Mutations in an antibody Fv modelled against NifW

The target was NifW, the nitrogenase-stabilizing/protective protein of Rhodospirillum centenum.

Target sequence: MRLIDTLMRLSAAEEFFEVLAVPYDPAVLRVARLHILRRMGERLSGTDLAALPDGAVRALARSALEAAYAEFTRTRPIDARVFQVLKTARHPRGRSFVPLSSLRR

Starting Fv: VH: QVQLVQSGAEVKKPGASVKVSCKASGYTSTVYSMNWVRQAPRQGLEWMGMIKYNIGFTRYAQKFKDRVTMTRDTSTSTVYMELSSLRSEDTAVYYCARWEFDSSDKPKDYWGQGTLVTVSS VL: DIVMTQTPLSLSVTPGQPASISCRSSESLLLVLGITGLYWYLHKPGQPPQLLIYLASNRYSGVPDRFSGSGSGTDFTLKISRVEAEDVGVYYCMQSVQLPLTFGGGTKVEIK

Structure prediction before any mutation:
């Protein structure tokens, strides 16, 4: 079975990270999964992966997922206050959330 | 082995539309892109766009994006390319093509036989 | 869009002599892990295009070993070590690195 066939059968975001061996924080994924996968798809949209050998598919897909995930981990500052009221009480330190602006891009 | 069979030649008047079909046969993955490539007389090969067969997602070359629509019918393993507002410069042979690799990283390069579309005033 | 420029536009070759076709891309065709999204096709009248070389340098199944591809980055060459009558047609390079897919302008190869 081709890697692209495997990737296209996946239904949960966690499966992409596992198949591509990309580490992740489950808390980030719980709140940003759709947007991370959308960004991964956007990063790959210029290339037809079905037309590439599995080694290239793996390398490109992994790189795109890593980059998409990093966009959200780097853009999750404690300063994104719009959602603090709805999602969590104000936390002394360490609590984080996905900004609304990240989800709409 | 996969075989791509296209619909027959068409003669159209300027301003009309044409819809070319491409039917796949043989055992294949559904995760592939069907590309459409044309060649006008005395011209080179020109990529028009593609459709991802399993999900229906399309991408079109900018030149055609306002006039081309690609669709598929999964019940018949058939992909369609429709080109509207035809002009004489749309006279060409139109090909469907699948480019992929198998699970052993061997390339598979499948082309339909071509469909001549003639647009005459 | 990646522009693909082929030279020469045509070649007239004595049978049994070598031929060389150049393809230059406006952007690098390197994808990843040394994999280069460059393809060579032969198009004969009345037939669909035939794949000769995939990923810059690999012969497609059934392609004679007199065909070879080389190059990297933006500069690519297709060589035919001994041209035969069946090699007549128009040769195209194509890139698969980014959409839209783009072809070179073609090189017509003729005997004599």
């Amino acid at each position: 079975m081709r890697l692209i066939d495997t990737l296209m059968r996946l239904s949960a975001a966690e499966e992409f990270f596992e198949v591509l061996a990309v580490p992740y924080d489950p808390a980030v994924l719980r709140v940003a999964r759709l947007h991370i996968l959308r960004r991964m798809g956007e990063r790959l949209s210029g290339t037809d992966l079905a037309a590439l050998p599995d080694g290239a598919v793996r390398a490109l897909a992994r790189s795109a997922l890593e980059a998409a995930y990093a966009e959200f981990t780097r853009t999750r500052p404690i300063d994104a206050r719009v959602f603090q009221v709805l999602k969590t009480a104000r936390h002394p330190r360490g609590r984080s959330f996905v900004p609304l602006s990240s989800l709409r891009r | 082995q996969v075989q791509l069979v296209q619909s027959g030649a068409e003669v159209k008047k300027p301003g009309a539309s044409v819809k070319v079909s491409c039917k796949a046969s043989g055992y294949t993955s559904t995760v592939y892109s069907m590309n459409w490539v044309r060649q006008a007389p005395r011209q080179g090969l020109e990529w028009m766009g593609m459709i991802k067969y399993n999900i229906g997602f399309t991408r079109y070359a900018q030149k055609f994006k306002d006039r081309v629509t690609m669709t598929r019918d999964t019940s018949t393993s058939t992909v369609y390319m429709e080109l509207s507002s035809l002009r004489s410069e749309d006279t060409a042979v139109y090909y469907c093509a699948r480019w992929e690799f198998d699970s052993s990283d061997k390339p598979k390069d499948y082309w339909g036989q071509g469909t001549l579309v003639t647009v005459s005033s | 869009d990646i522009v693909m420029t082929q030279t020469p536009l045509s070649l007239s070759v004595t049978p049994g002599q070598p031929a060389s076709i150049s393809c230059r891309s406006s952007e690098s065709l390197l994808l990843v892990l040394g994999i280069t999204g460059l393809y060579w096709y032969l198009h004969k009248p009345g037939q669909p295009p035939q794949l000769l070389i995939y990923l810059a340098s690999n012969r497609y199944s059934g392609v004679p070993d007199r065909f070879s591809g080389s190059g990297s980055g933006t500069d690519f060459t297709l060589k035919i070590s001994r041209v035969e009558a069946e090699d007549v047609g128009v040769y195209y390079c194509m890139q698969s690195v980014q959409l839209p897919l783009t072809f070179g302008g073609g090189t017509k190869v003729e005997i004599k």

The site centred on a loop running from Gly46 to Pro53, largely nonpolar apart from Thr47 and Asp48. It extended onto the flanking helices (Ser45, Asp54 to Leu60) and the N-terminal stretch from Met1 to Met8. Binder residues carry the prefix H: (heavy chain) or L: (light chain), target residues carry none, and numbering is sequential along each chain. All structures and mutation effects were inferred from computed models, not measured. Each trial started from the template, the best design up to that point.

1. H:Phe101Tyr was paired with L:Ile35Leu. In CDR-H3, H:Phe101 lay against Ala51, Leu52 and Pro53, with its backbone hydrogen-bonded to Arg2, while L:Ile35 in CDR-L1 touched Ala56. The pair was predicted to be deleterious and was dropped. No reliable pose emerged, so contacts could not show whether the added hydroxyl or the altered branching was responsible.

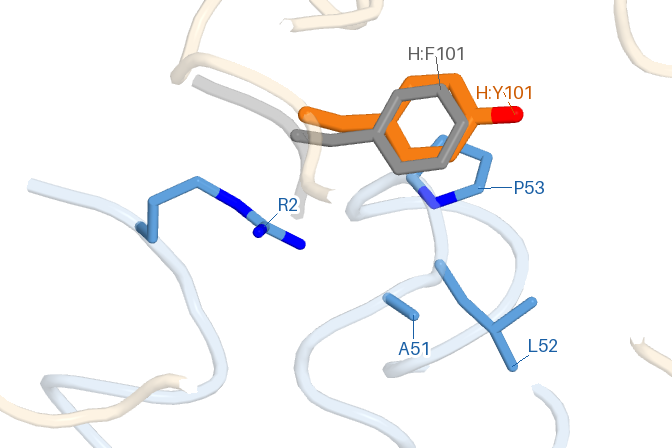
H:Phe101Tyr, with the old side chain in gray, the new one in orange, and target residues Arg2, Ala51, Leu52 and Pro53 in blue. Throughout, dashed lines are the polar contacts of just the one model drawn; the text counts only contacts that most of the models share.

2. H:Phe101Val replaced the same ring over Ala51 to Pro53 with a small branched group. The prediction was neutral, and the template stood. Valine kept those contacts and added a backbone hydrogen bond with Ala50; elsewhere, bonds to Arg2 appeared while contacts with Asp48 and Ser45 were lost. The patch apparently did not require an aromatic ring.

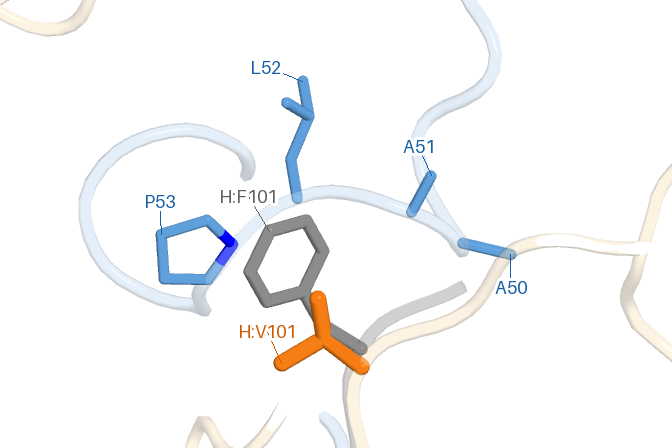
H:Phe101Val beside Ala50 to Pro53, with the old binder overlaid on the new pose.

3. H:Val31Asp and H:Ser103Lys introduced opposite charges. H:Val31 in CDR-H1 rested on Ile4, Asp5 and Met8, and H:Ser103 in CDR-H3 grazed Met1 and Arg2. Together they were expected to reduce affinity sharply and were discarded. The binder could not be placed with confidence. Repulsion was plausible at both positions, between the aspartate and Asp5 and between the lysine and Arg2.

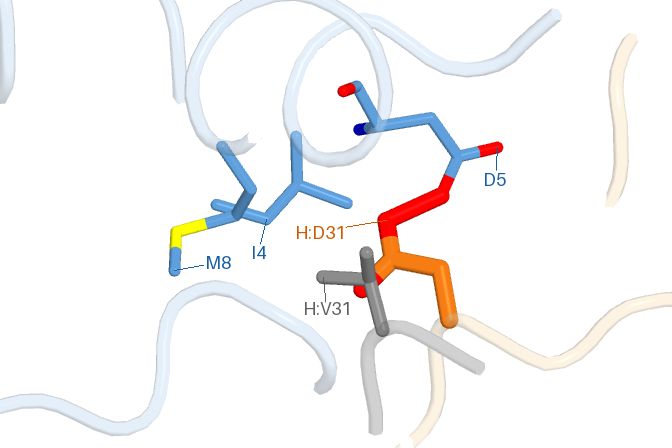
H:Val31Asp with Ile4, Asp5 and Met8.

4. H:Val31His changed only the valine facing Ile4, Asp5 and Met8. Predicted affinity was about the same, so valine stayed. Histidine hydrogen-bonded to Asp5 and still touched Met8, but left Ile4, and the backbone bond between L:Leu99 and Gly46 disappeared. The gain and the losses may have cancelled.

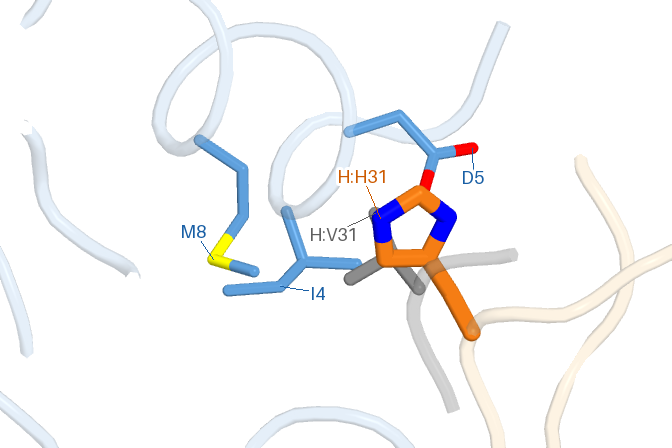
H:Val31His with Ile4, Asp5 and Met8.

5. H:Ser103Val altered the serine at the edge of Met1 and Arg2. It was predicted to be strongly deleterious and was rejected. No dependable pose was found. Such marginal contacts did not explain so large an effect; a small polar residue here may have supported the shape of CDR-H3.

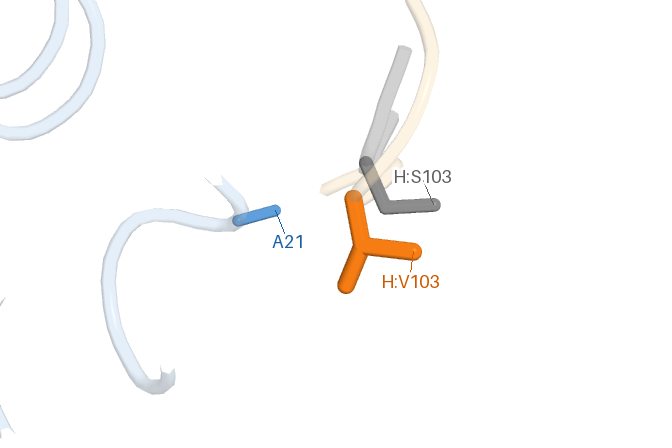
H:Ser103Val with Ala21, the old binder superimposed on the new pose.

6. L:Val97Leu lengthened a CDR-L3 residue whose backbone hydrogen-bonded to Thr47. Little change in affinity was expected, and the template was kept. Leucine only brushed Gly46 and Thr47, and contact with Leu60 passed from L:Val32 to L:Leu31. The Thr47 bond seemed to contribute little.

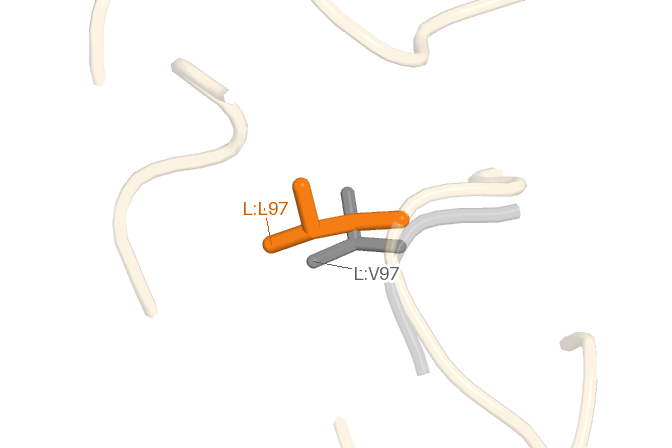
L:Val97Leu, with no target residue near enough to draw.

7. H:Ser33Tyr enlarged the CDR-H1 serine that hydrogen-bonded to Asp48. A large loss of affinity was predicted, and serine was retained. The model gave no trustworthy pose. Although tyrosine also offered a hydroxyl, its ring probably could not fit so close to the target loop.

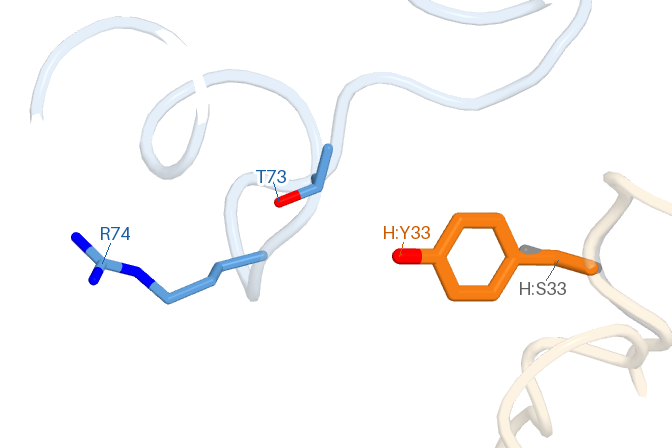
H:Ser33Tyr with Thr73 and Arg74, the old binder overlaid on the new pose.

8. H:Asp105Asn removed a charge from CDR-H3. The aspartate touched Pro53 and hydrogen-bonded to the backbone of Asp54, close to that residue's own negative charge. The mutation was predicted to be neutral and was not adopted. Asparagine kept both contacts without the repulsion, while CDR-H2 reached Leu103 and Arg104 and H:Met50 left Asp48. Relieving the like-charge pairing was apparently not enough by itself.

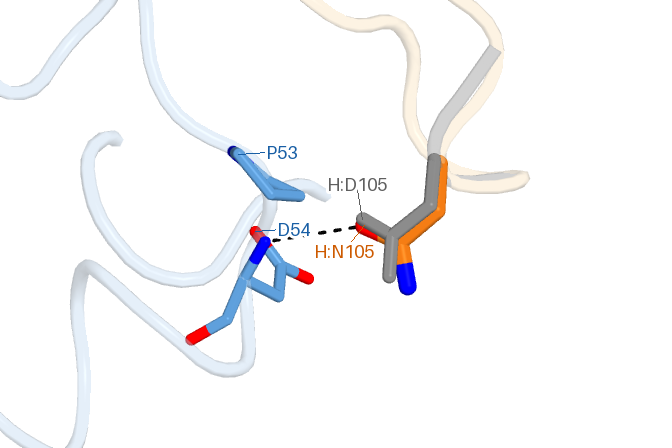
H:Asp105Asn beside Pro53 and Asp54, with the old binder superimposed on the new pose.

9. H:Met50His came with L:Gln98Tyr. The CDR-H2 methionine lay against Asp48, and the CDR-L3 glutamine skimmed Gly46. Affinity was expected to stay about level, which left the template unchanged. Neither new residue held a steady target contact. New CDR-H2 packing on the target's Val98 and Pro99 perhaps offset losses at Ser45, Gly46 and Ala59.

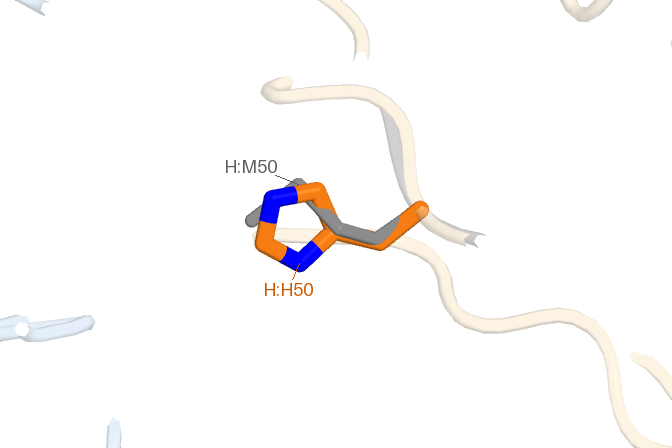
H:Met50His, with the old binder overlaid on the new pose and no target residue near enough to draw.

10. H:Lys52Arg was combined with L:Val32Pro. The CDR-H2 lysine had no consistent partner, whereas the CDR-L1 valine covered Ala56, Ala59 and Leu60. This pair was predicted to be slightly beneficial and became the template. Arginine formed a salt bridge with Asp48, proline kept Ala59 and Leu60, and L:Leu33 gained Gly55. Either arginine's longer reach or a stiffer CDR-L1 could have helped.

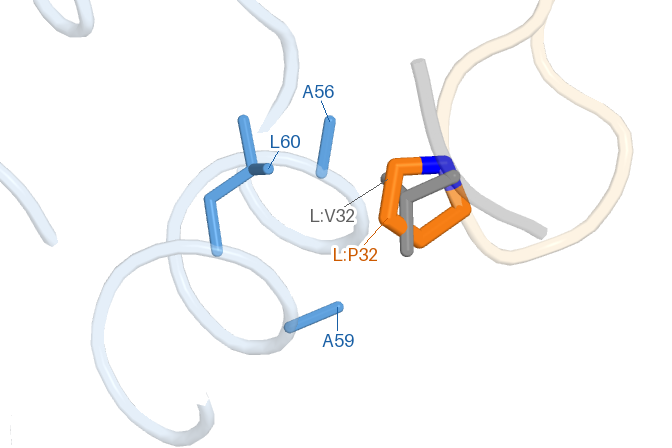
L:Val32Pro with Ala56, Ala59 and Leu60.

11. H:Met50Tyr and L:Ile35Tyr put aromatic rings at positions touching Asp48 and Ala56, respectively. They were expected to reduce affinity and were not kept. Yet H:Tyr50 retained Asp48 and hydrogen-bonded to Arg104, and L:Tyr35 spread over Pro53, Gly55 and Ala56. Apart from H:Val31 losing Ile4, the contacts offered no explanation.

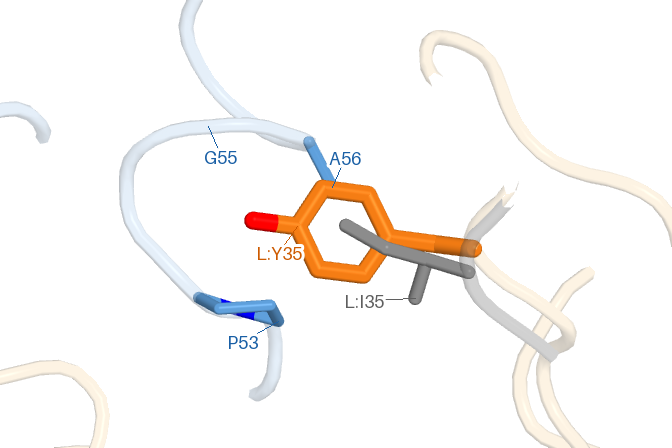
L:Ile35Tyr with Pro53, Gly55 and Ala56.

12. H:Trp99Leu was made together with H:Asp105Asn, both in CDR-H3. The tryptophan only grazed Ala50 and Ala51, and the aspartate still sat by Pro53 and Asp54. The combination was expected to enhance affinity, and both mutations entered the template. Leucine remained marginal, asparagine kept the bond to the Asp54 backbone, and H:Phe57 gained Arg105. Since H:Asp105Asn alone had been neutral on an earlier template, reduced bulk at H:99 may have helped the loop settle, alone or together with the lost charge.

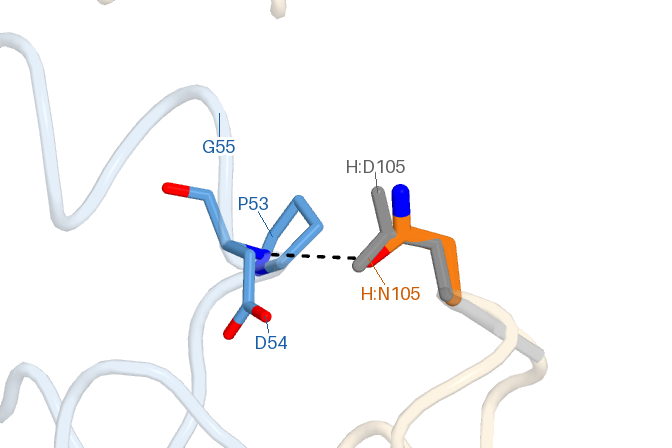
H:Asp105Asn with Pro53, Asp54 and Gly55.

13. H:Asn54Arg and L:Leu101Arg added positive charge. The CDR-H2 asparagine lightly touched Met8, and the CDR-L3 leucine made no lasting contact. The pair was predicted to be deleterious and was set aside. H:Arg54 lay near the like-charged Arg9. L:Arg101 formed a salt bridge with Asp48, but H:Ser33 and H:Arg52 lost their bonds to it, suggesting that the new bridge merely displaced existing partners.

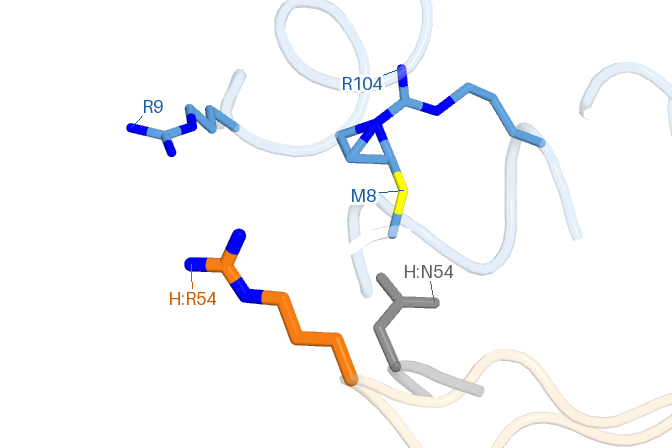
H:Asn54Arg with Met8, Arg9 and Arg104.

14. L:Gly37Ala added a methyl group at a CDR-L1 position with no steady target contact. Predicted to be beneficial, it was carried forward. Alanine itself just reached Leu52, but nearby L:Ile35 now also lay against Pro53 and Gly55. The effect was probably indirect, with alanine restricting the backbone and positioning the loop.

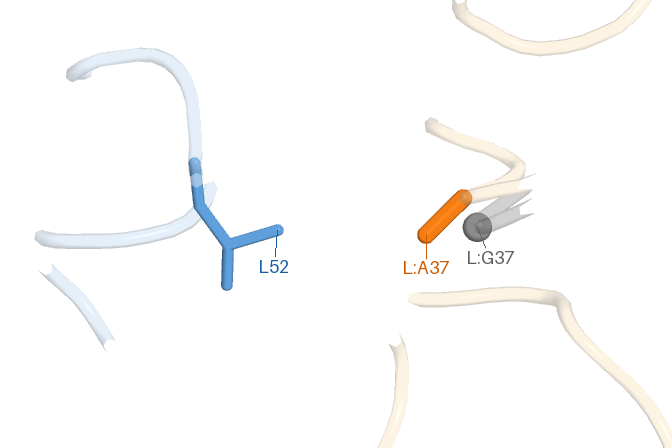
L:Gly37Ala beside Leu52.

15. The reversion H:Arg52Lys was paired with H:Phe101Tyr. The arginine bridged to Asp48 and touched Ala50, and the phenylalanine covered Ala51 to Pro53 with its backbone bonded to Arg2. The predicted effect was neutral, so the template stood. Lysine scarcely reached Asp48, and tyrosine kept the packing without the Arg2 bond. The salt bridge thus seemed dispensable. Tolerance of tyrosine also cast suspicion on L:Ile35Leu in trial 1, although the template had since changed.

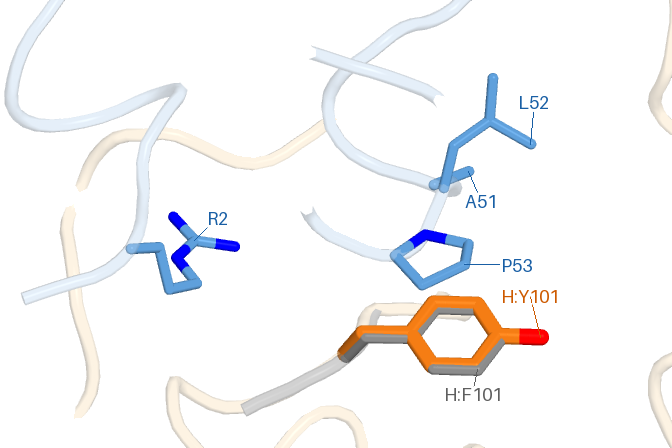
H:Phe101Tyr with Arg2, Ala51, Leu52 and Pro53.

16. H:Phe101Tyr was tried with the reversion H:Asn105Asp, changing the ring over Ala51 to Pro53 and the amide bonded to the Asp54 backbone. No appreciable shift in affinity was expected, and neither mutation was kept. Tyrosine preserved the phenylalanine's contacts, while aspartate regained Pro53 along with the like-charge pairing at Asp54. As in trial 8, the charge at H:105 appeared to matter little.

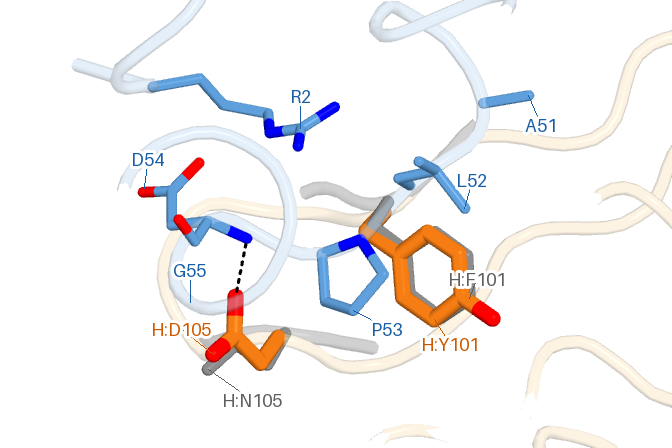
H:Phe101Tyr and H:Asn105Asp with Arg2 and Ala51 to Gly55.

The best design was the one from trial 14, carrying H:Lys52Arg, H:Trp99Leu, H:Asp105Asn, L:Val32Pro and L:Gly37Ala. Its predicted affinity was far better than that of the starting Fv, although the interface was modelled with only moderate confidence.

Final Fv: VH: QVQLVQSGAEVKKPGASVKVSCKASGYTSTVYSMNWVRQAPRQGLEWMGMIRYNIGFTRYAQKFKDRVTMTRDTSTSTVYMELSSLRSEDTAVYYCARLEFDSSNKPKDYWGQGTLVTVSS VL: DIVMTQTPLSLSVTPGQPASISCRSSESLLLPLGITALYWYLHKPGQPPQLLIYLASNRYSGVPDRFSGSGSGTDFTLKISRVEAEDVGVYYCMQSVQLPLTFGGGTKVEIK

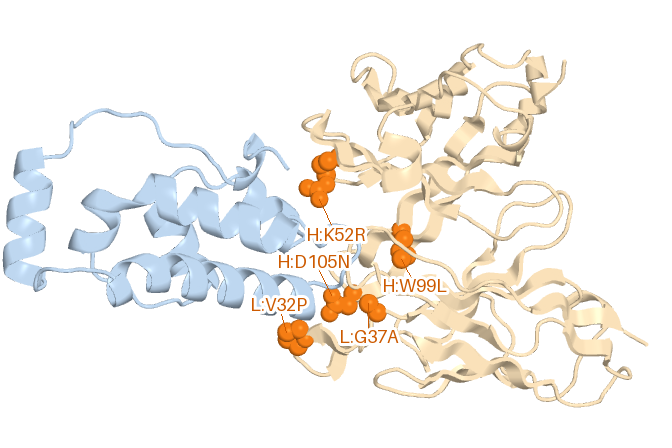
The final complex, with NifW in pale blue, the Fv in pale orange and the side chains that differ from the start as orange spheres.

Overall, the predictions favored a binder that covered the target from Ala51 to Leu60 with nonpolar side chains. In CDR-L1 this meant L:Leu31, L:Pro32, L:Leu33 and L:Ile35, supported by L:Ala37, the only mutation shown to be beneficial on its own in the models. In CDR-H3, H:101 suited a residue able to pack on Ala51 to Pro53: phenylalanine, valine or, in the later template, tyrosine. Leucine at H:99 was favored in combination with asparagine at H:105.

Around that patch, the predictions favored a small hydrogen-bonding serine at H:33 facing Asp48, serine at H:103, and valine or histidine at H:31 against the N-terminal helix. Arginine at H:52 supplied a salt bridge that appeared optional, while H:Arg59 and the CDR-L3 backbone lined Ser45 to Thr47. They disfavored tyrosine at H:33 and valine at H:103. On the weaker evidence of paired mutations, they also argued against replacing L:Ile35, placing like charges near Arg2, Asp5 or Arg9, and crowding Asp48 with a competing arginine.